Substitutions in a minibinder against a RidA family protein

The binder, a 70-residue minibinder, covers a stretch of beta sheet and the neighbouring helices and loops on its target, a RidA family protein from Hyphomicrobiales. This surface mixes aromatic side chains with polar and charged ones. Every structure here is computed, and every gain, loss or tie is likewise an estimate rather than a measurement.

Target sequence: MTGQAKVDDTLLADAAYLPGQVANLTRGASVTAQTNEILERINDMLLREGTDKSEIILANIWLRDLASFEEMNRVWGAWMPDGGTPRRATFEDKNLPPMCAVRIDVAASRKSGGRQIF

Starting binder: MPEVMLIPLDPSAIQRFFSSGPRDDVASYSPEEWVEIYRSIPRVYIDDTLYRREVVERDGRPWIVLRRIR

Predicted structure:
């Protein structure tokens, strides 16, 4: 194990991890529509965890067709706060559930000090 | 973005670079599954940069080499 890995492991161990999200209402619709639905749901889930999208540190994005990257990326970029660029990897996955073109999972840091009053 | 990235092909290193990692969520993969994903995919975007994936042996261990395409 390396010292870099231990610091990184601590951040990941303390992060809020969300289950991977796919579209429910917009299955079969465009990558734009599915990405918007997914990101809206992620936003709500992060708020329930006591954090928000500005605290996202990691994202994995799965596209049925990697050619859809720019369409997905436009929606992502419009959704993300200025200056917020979490580490992000985008993969192709031809085996997404039927009519799903996009899946996104995120990890977000937890806000320190602001969530616990002792 | 680097022209070339080197990532050890082992579960912990891959998980730290690319995975959110909860074992019980629907979209997450185990560290071992992540190794197989990276061994099998030809290309990946890291942020806005597209890389081609190669697997090489270095010092008797497998590594992922990501070489920038554009």
């Amino acid at each position: 194990m390396t010292g870099q890995a231990k610091v990184d492991d601590t951040l990941l161990a303390d992060a809020a991890y969300l289950p991977g999200q796919v579209a429910n209402l917009t299955r079969g619709a465009s990558v734009t529509a599915q990405t918007n639905e997914i990101l809206e749901r992620i936003n709500d889930m992060l708020l329930r965890e006591g954090t928000d999208k500005s605290e996202i540190i990691l994202a994995n994005i799965w596209l049925r067709d990697l050619a859809s990257f720019e369409e997905m990326n436009r929606v992502w970029g419009a959704w993300m706060p200025d200056g917020g660029t979490p580490r992000r990897a985008t993969f192709e996955d031809k085996n997404l559930p039927p009519m799903c073109a996009v899946r996104i999972d995120v990890a977000a840091s937890r806000k320190s000090g602001g969530r616990q009053i002792f | 973005m680097p022209e070339v990235m080197l990532i050890p092909l082992d579960p912990s290193a891959i998980q730290r670079f690319f995975s959110s990692g909860p074992r019980d969520d629907v979209a997450s993969y185990s560290p071992e599954e992540w190794v197989e994903i990276y061994r099998s995919i030809p290309r990946v975007y890291i942020d806005d940069t597209l890389y081609r994936r190669e697997v090489v042996e270095r010092d008797g261990r497998p590594w992922i080499v990501l070489r920038r395409i554009r």

Each mutant is made from the incumbent, the best design so far, and compared with it. Substitutions always refer to the binder.

1. What is D48N likely to do to binding?

Result: Likely nothing. In the starting design, binder loop residue D48 forms a hydrogen bond with target N73 and a salt bridge with target R88. Asparagine, similar in shape but neutral, hydrogen bonds to both, which suggests that reaching these partners matters more than carrying a charge. The starting design remains the incumbent.

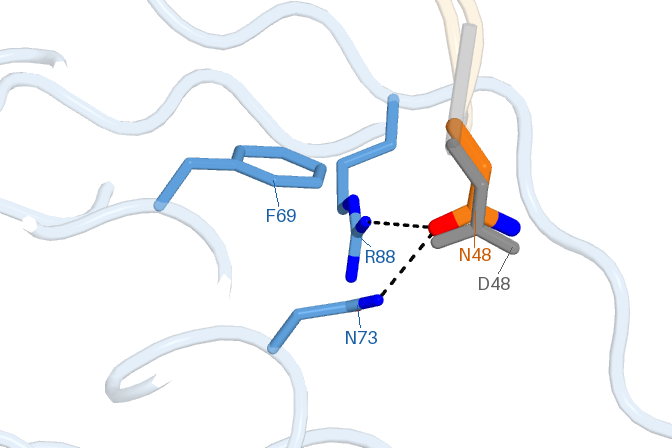
D48N beside target F69, N73 and R88, with the old side chain in gray, the new one in orange and target residues in blue. Dashes in these pictures mark polar contacts in a single prediction; only those that persist from model to model count as bonds in the text.

2. Would you expect D48S to loosen the binder's hold on the target?

Result: Yes, the predicted hold loosens. Serine gives up the links to target N73 and R88 and lies against target F69, while the binder shifts. It is probably too short to bridge the two polar partners as aspartate and asparagine do.

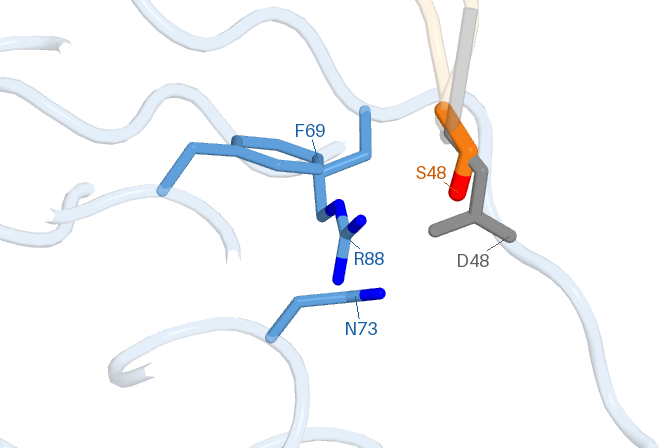
D48S with target F69, N73 and R88.

3. Is the F18H mutant expected to bind less well than the incumbent?

Result: No, it is expected to bind about as well. F18, in the binder's first helix, rests on target A89 and makes a backbone hydrogen bond to target N60. Histidine instead meets target F91 in a shifted pose, so the new contact may offset those lost. The incumbent stays.

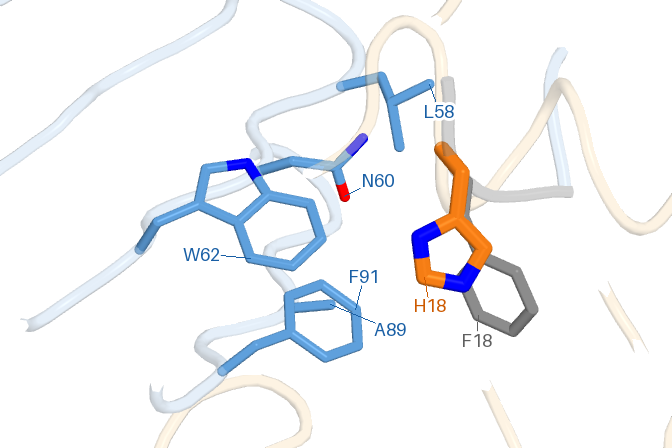
F18H among target L58, N60, W62, A89 and F91.

4. Is the Y45R mutant predicted to bind more strongly?

Result: No, it is predicted to bind far more weakly. Y45, on the binder's second strand, pairs its backbone with target T90 and lays its ring against target L66 and F69. The arginine mutant cannot be placed reliably on the target. A flexible, charged side chain is presumably a poor match for that hydrophobic patch.

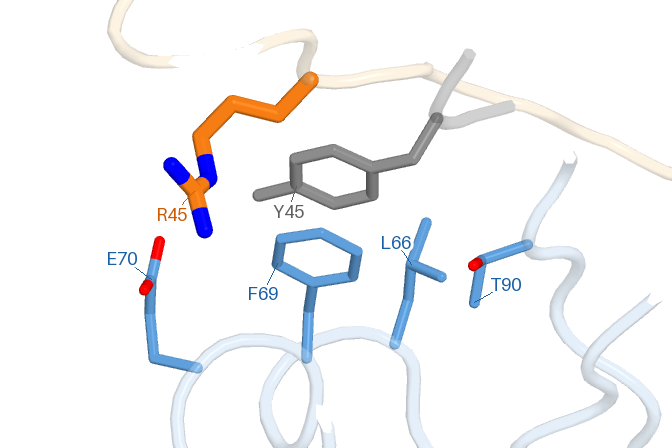
Y45R laid onto the incumbent's pose, with target L66, F69, E70 and T90.

5. If F18L/S19G were adopted, would it be worth keeping?

Result: Yes, predicted binding improves, and this mutant becomes the incumbent. Binder L18 keeps the backbone hydrogen bond to target N60 and rests on target F91, where phenylalanine rested on A89. Binder loop position 19 only grazes target L58 and N60, before and after. Leucine may fit the sheet better, or glycine may ease the turn out of the helix, but this mutant cannot separate the two.

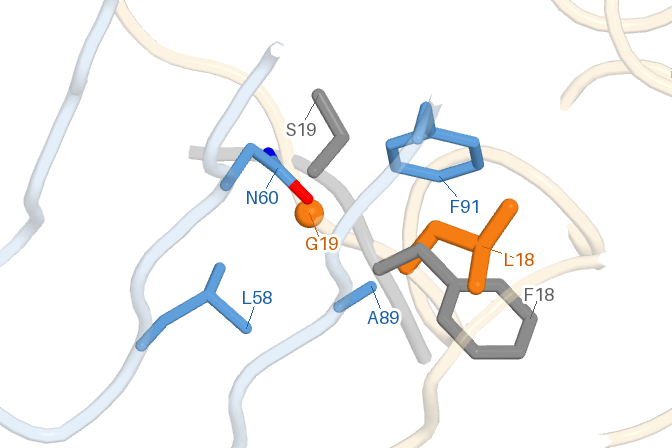
F18L/S19G with target L58, N60, A89 and F91.

6. What is V44A likely to do to binding?

Result: Likely diminish it. V44, on the binder's second strand, sits against target F91. Alanine still reaches that ring, but the binder moves. Losing two methyl groups probably leaves a thinner hydrophobic contact, and alanine also favors a strand less than valine does.

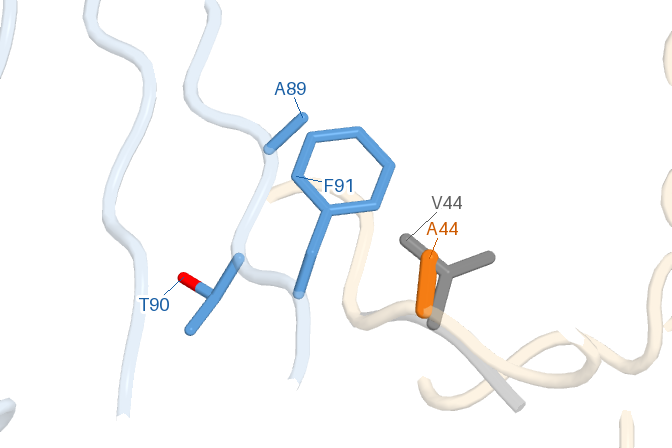
V44A beside target A89, T90 and F91.

7. Would you expect D24Q to loosen the binder's hold?

Result: No, the modelled hold is about the same. Neither aspartate nor glutamine at this binder loop position makes a lasting contact with the target. Although the pose changes, the charge seems dispensable in this design, and the incumbent stays.

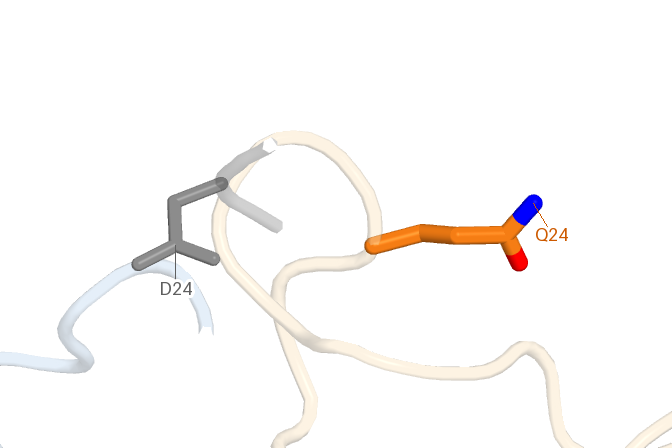
D24Q, with the incumbent laid onto the new pose and no target residue near enough to draw.

8. Is the V44I mutant expected to bind less well than the incumbent?

Result: No, its predicted binding is comparable. Isoleucine leans on target F91 just as valine does. Both are hydrophobic and beta-branched, so the position appears to accept an extra carbon without profiting from it. Valine is retained.

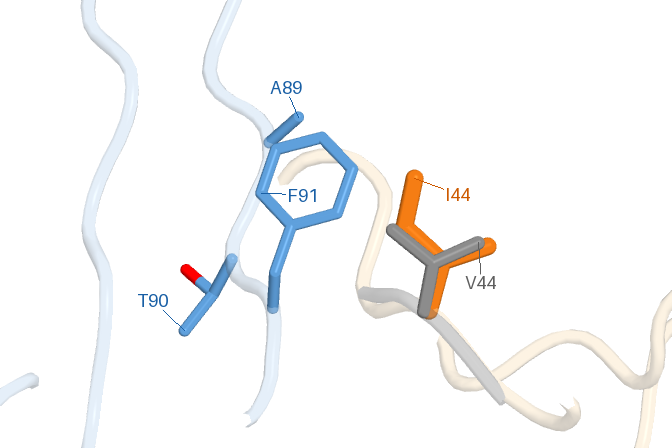
V44I beside target A89, T90 and F91.

9. Is the Y45H mutant predicted to bind more strongly?

Result: No, its predicted binding is weaker. Histidine preserves the backbone pairing with target T90 and the contacts with target L66 and F69, so no lost partner explains the decline. Its smaller, more polar ring probably covers the hydrophobic patch less well, a reading that also fits Y45R.

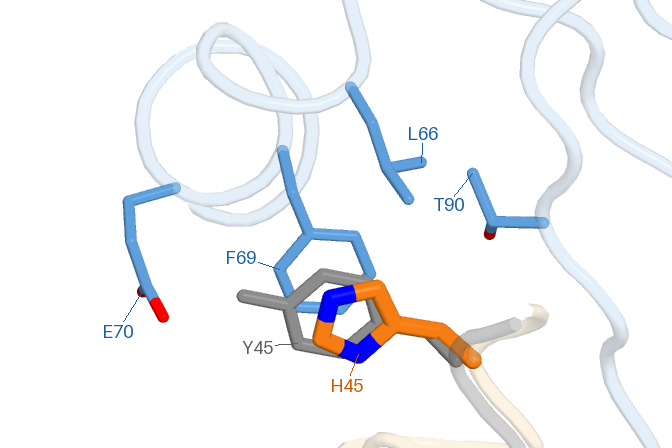
Y45H with target L66, F69, E70 and T90.

10. If L9I/F17Y were adopted, would it be worth keeping?

Result: No, computed binding declines. Binder loop position 9 has no persistent target contact with either side chain. In the first helix, binder F17 makes a backbone hydrogen bond to target R87, whereas tyrosine lies against target Q4 and hydrogen bonds to the backbone of target A5. The pose shifts, and binder W34 leaves target W62. The new hydroxyl may draw the helix toward the target's N terminus, though neither substitution is tested alone.

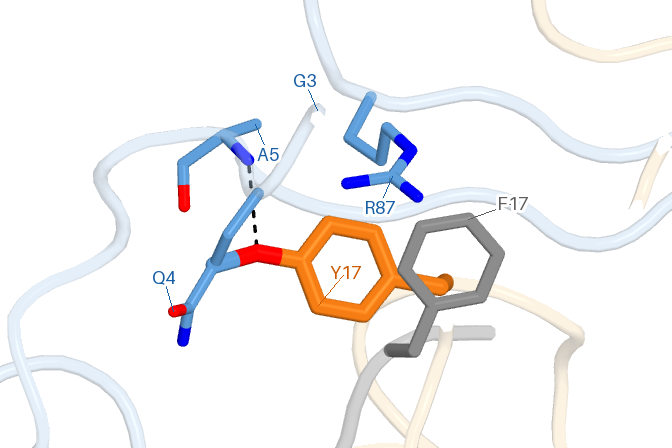
F17Y with target G3, Q4, A5 and R87.

11. What is E3V likely to do to binding?

Result: Likely diminish it greatly. Position 3 lies in the binder's N-terminal loop, and neither glutamate nor valine holds a contact with the target. The binder settles differently, but the contacts do not explain so large a loss.

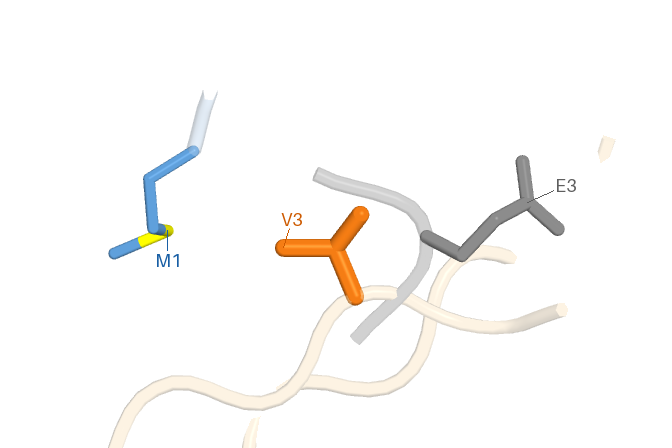
E3V near target M1.

12. Would you expect G19S/V26T to loosen the binder's hold?

Result: No, the predicted hold is essentially unchanged, and the incumbent stays. The restored binder S19 only brushes target L58. Binder loop position 26 trades faint contacts with target V22, P97 and R103 for faint ones with Y17, L18 and P19 of the target. The tie hints that leucine supplies the gain in mutant 5, although V26T could mask a cost of losing glycine.

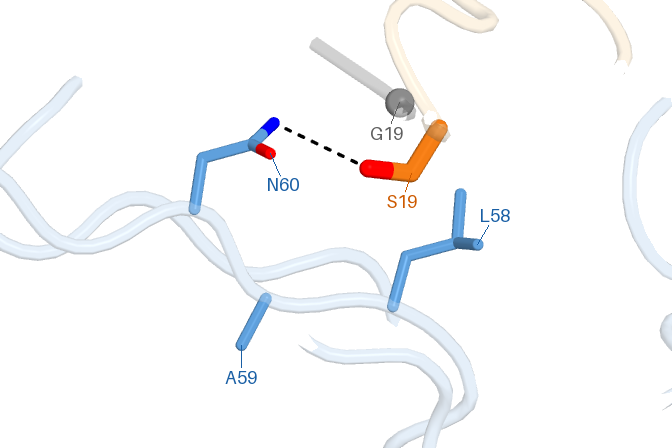
G19S beside target L58, A59 and N60.

13. Is the P2D mutant expected to bind less well than the incumbent?

Result: Yes, it is expected to bind less well. A rigid proline gives way to a negative charge in the binder's N-terminal loop, and neither engages the target consistently. Elsewhere, binder R23 gains a contact with target Y17. The contacts leave this decline unexplained.

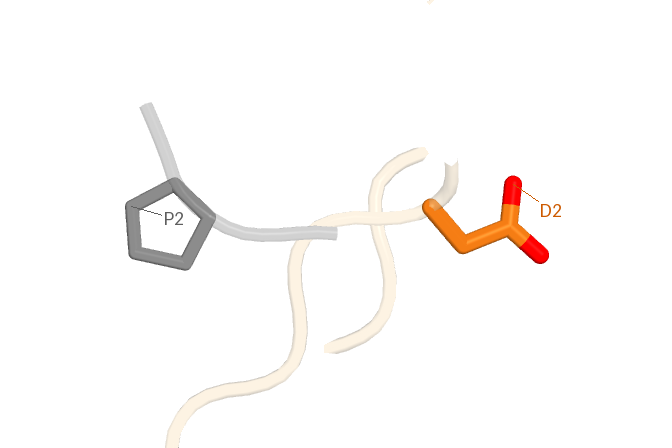
P2D, with the incumbent laid onto the new pose and no target residue within drawing range.

14. Is the S20Y/V44S mutant predicted to bind more strongly?

Result: No, its predicted binding is far weaker. In the incumbent, binder loop residue S20 skims target Y17, L58, N60 and D105, while binder V44 rests on target F91. The mutant has no dependable placement. Tyrosine may crowd the sheet, and serine puts a small polar group where a hydrophobic one met F91. Either or both could be responsible.

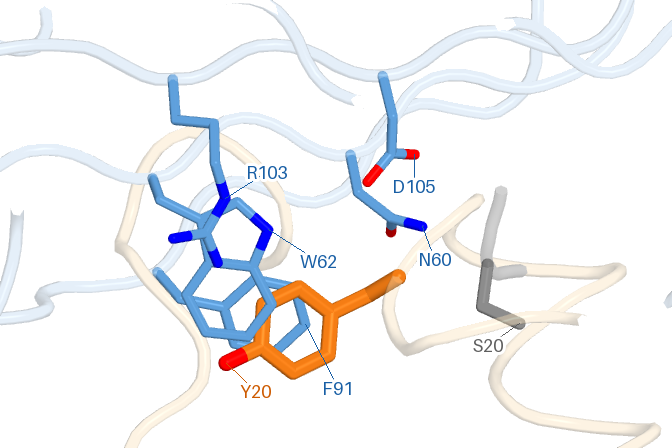
S20Y laid onto the incumbent's pose, with target N60, W62, F91, R103 and D105.

15. If R53L were adopted, would it be worth keeping?

Result: Yes, predicted binding improves, and R53L joins F18L/S19G in the incumbent. Position 53, on the binder's third strand, has no stable target contact as arginine or leucine. The binder repositions, however: its S20 gains a hydrogen bond to target D105, and its P22 replaces its W34 against target W62. The benefit is probably indirect, perhaps arising from the binder's own packing.

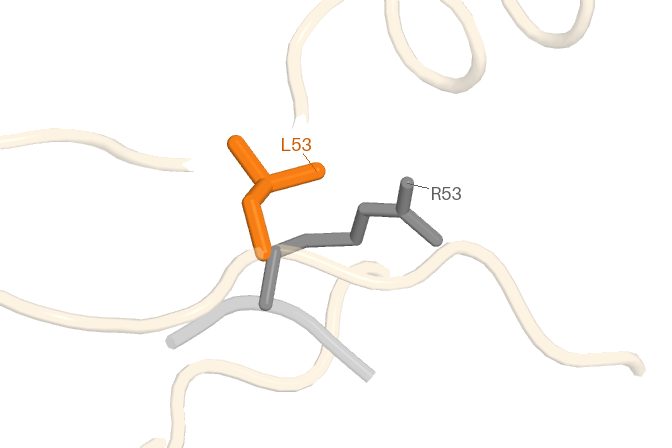
R53L, with no target residue close enough to show.

16. What is R16E likely to do to binding?

Result: Likely very little. R16, in the binder's first helix, forms a salt bridge with target D9 and a backbone hydrogen bond to target R87. Glutamate keeps only a glancing contact with R87, and binder P22 loses target W62. The tolerated charge reversal suggests that this salt bridge adds little, as is common for ion pairs exposed to water. The incumbent keeps arginine.

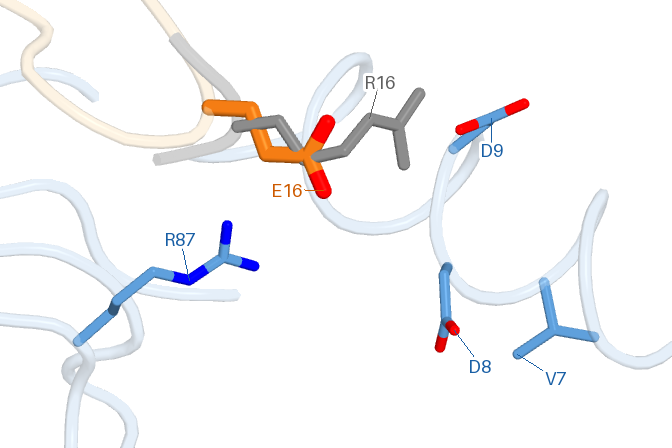
R16E with target V7, D8, D9 and R87.

17. Would you expect D48F to loosen the binder's hold?

Result: Yes, the predicted hold loosens sharply. No trustworthy arrangement of the complex emerges. Phenylalanine can reproduce neither aspartate's hydrogen bond to target N73 nor its salt bridge with target R88, and a bulky nonpolar ring probably sits poorly between them.

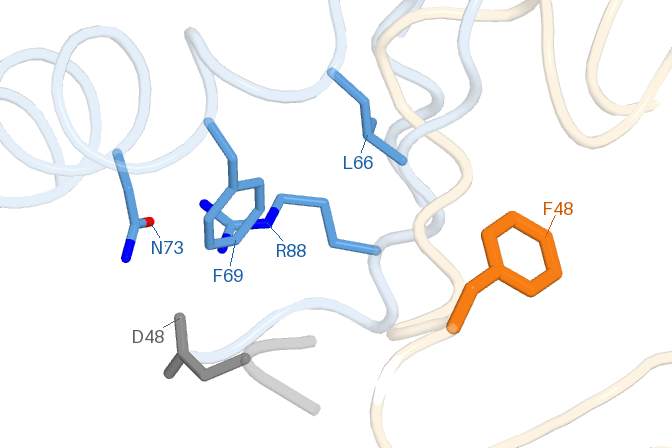
D48F laid onto the incumbent's pose, with target L66, F69, N73 and R88.

18. Is the I46V mutant expected to bind less well than the incumbent?

Result: No, it is expected to bind better, and it becomes the incumbent. On the binder's second strand, isoleucine lightly touches target R88 and A89, and valine only R88. Elsewhere, binder L18 gains target A89, binder S20 settles against target W62, and binder G21 makes a backbone hydrogen bond to that tryptophan. The two contacts gained in mutant 15 are lost. Trimming one carbon may let the nearby helix and loop seat more closely.

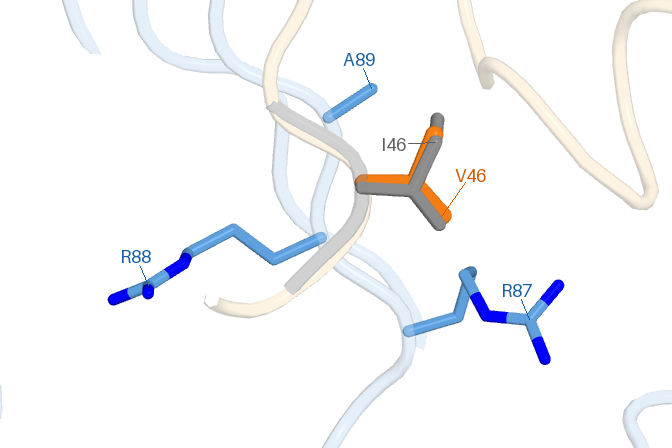
I46V beside target R87, R88 and A89.

19. Is the V44A/D48F mutant predicted to bind more strongly?

Result: No, it is predicted to bind much more weakly. Binder A44 still meets target F91, while binder F48 lies against target F69 and N73 in place of aspartate's polar links. In the shifted pose, binder R43 gains a salt bridge with target E92, but backbone hydrogen bonds to target R87 and N60 are lost from binder R16 and S20. Each substitution is unfavorable alone in an earlier incumbent, so both plausibly contribute.

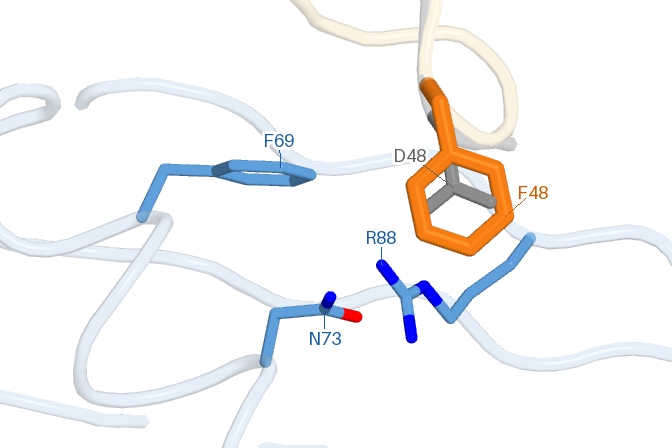
D48F with target F69, N73 and R88.

The best design overall is mutant 18, which carries F18L/S19G/I46V/R53L. It is predicted to bind far better than the starting design, and its interface is modelled with confidence.

Final binder: MPEVMLIPLDPSAIQRFLGSGPRDDVASYSPEEWVEIYRSIPRVYVDDTLYRLEVVERDGRPWIVLRRIR

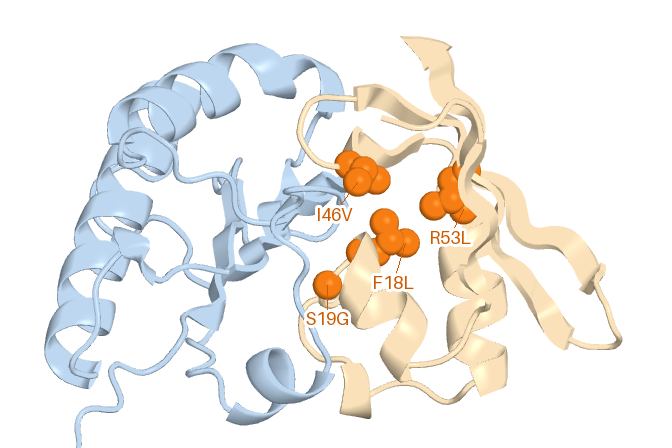
The final complex, with the target in pale blue, the binder in pale orange and the side chains that differ from the start as orange spheres.

The predictions favor a binder whose second strand and following loop pair with the target's sheet, joining the backbones of binder Y45 and D47 to target T90 and R88. Along this segment they favor valine or isoleucine at 44 against target F91, tyrosine at 45 over target L66 and F69, valine over isoleucine at 46, and aspartate or asparagine at 48 to bridge target N73 and R88.

The binder's first helix and the loop after it supply the other main contact. In the best design, binder L18, introduced together with G19, gives target A89 and F91 a hydrophobic partner. The backbone of the small binder residues S20, G21 and P22 hydrogen bonds to target N60 and W62, and binder D24 forms a salt bridge with target R103. Leucine is favored over arginine at binder position 53, apparently indirectly.

The predictions argue against shrinking binder position 44, putting histidine or arginine at 45, and placing a short or bulky nonpolar side chain at 48. They also disfavor the pairs L9I/F17Y and S20Y/V44S, as well as P2D and E3V, so a residue without a lasting target contact is not necessarily free to change.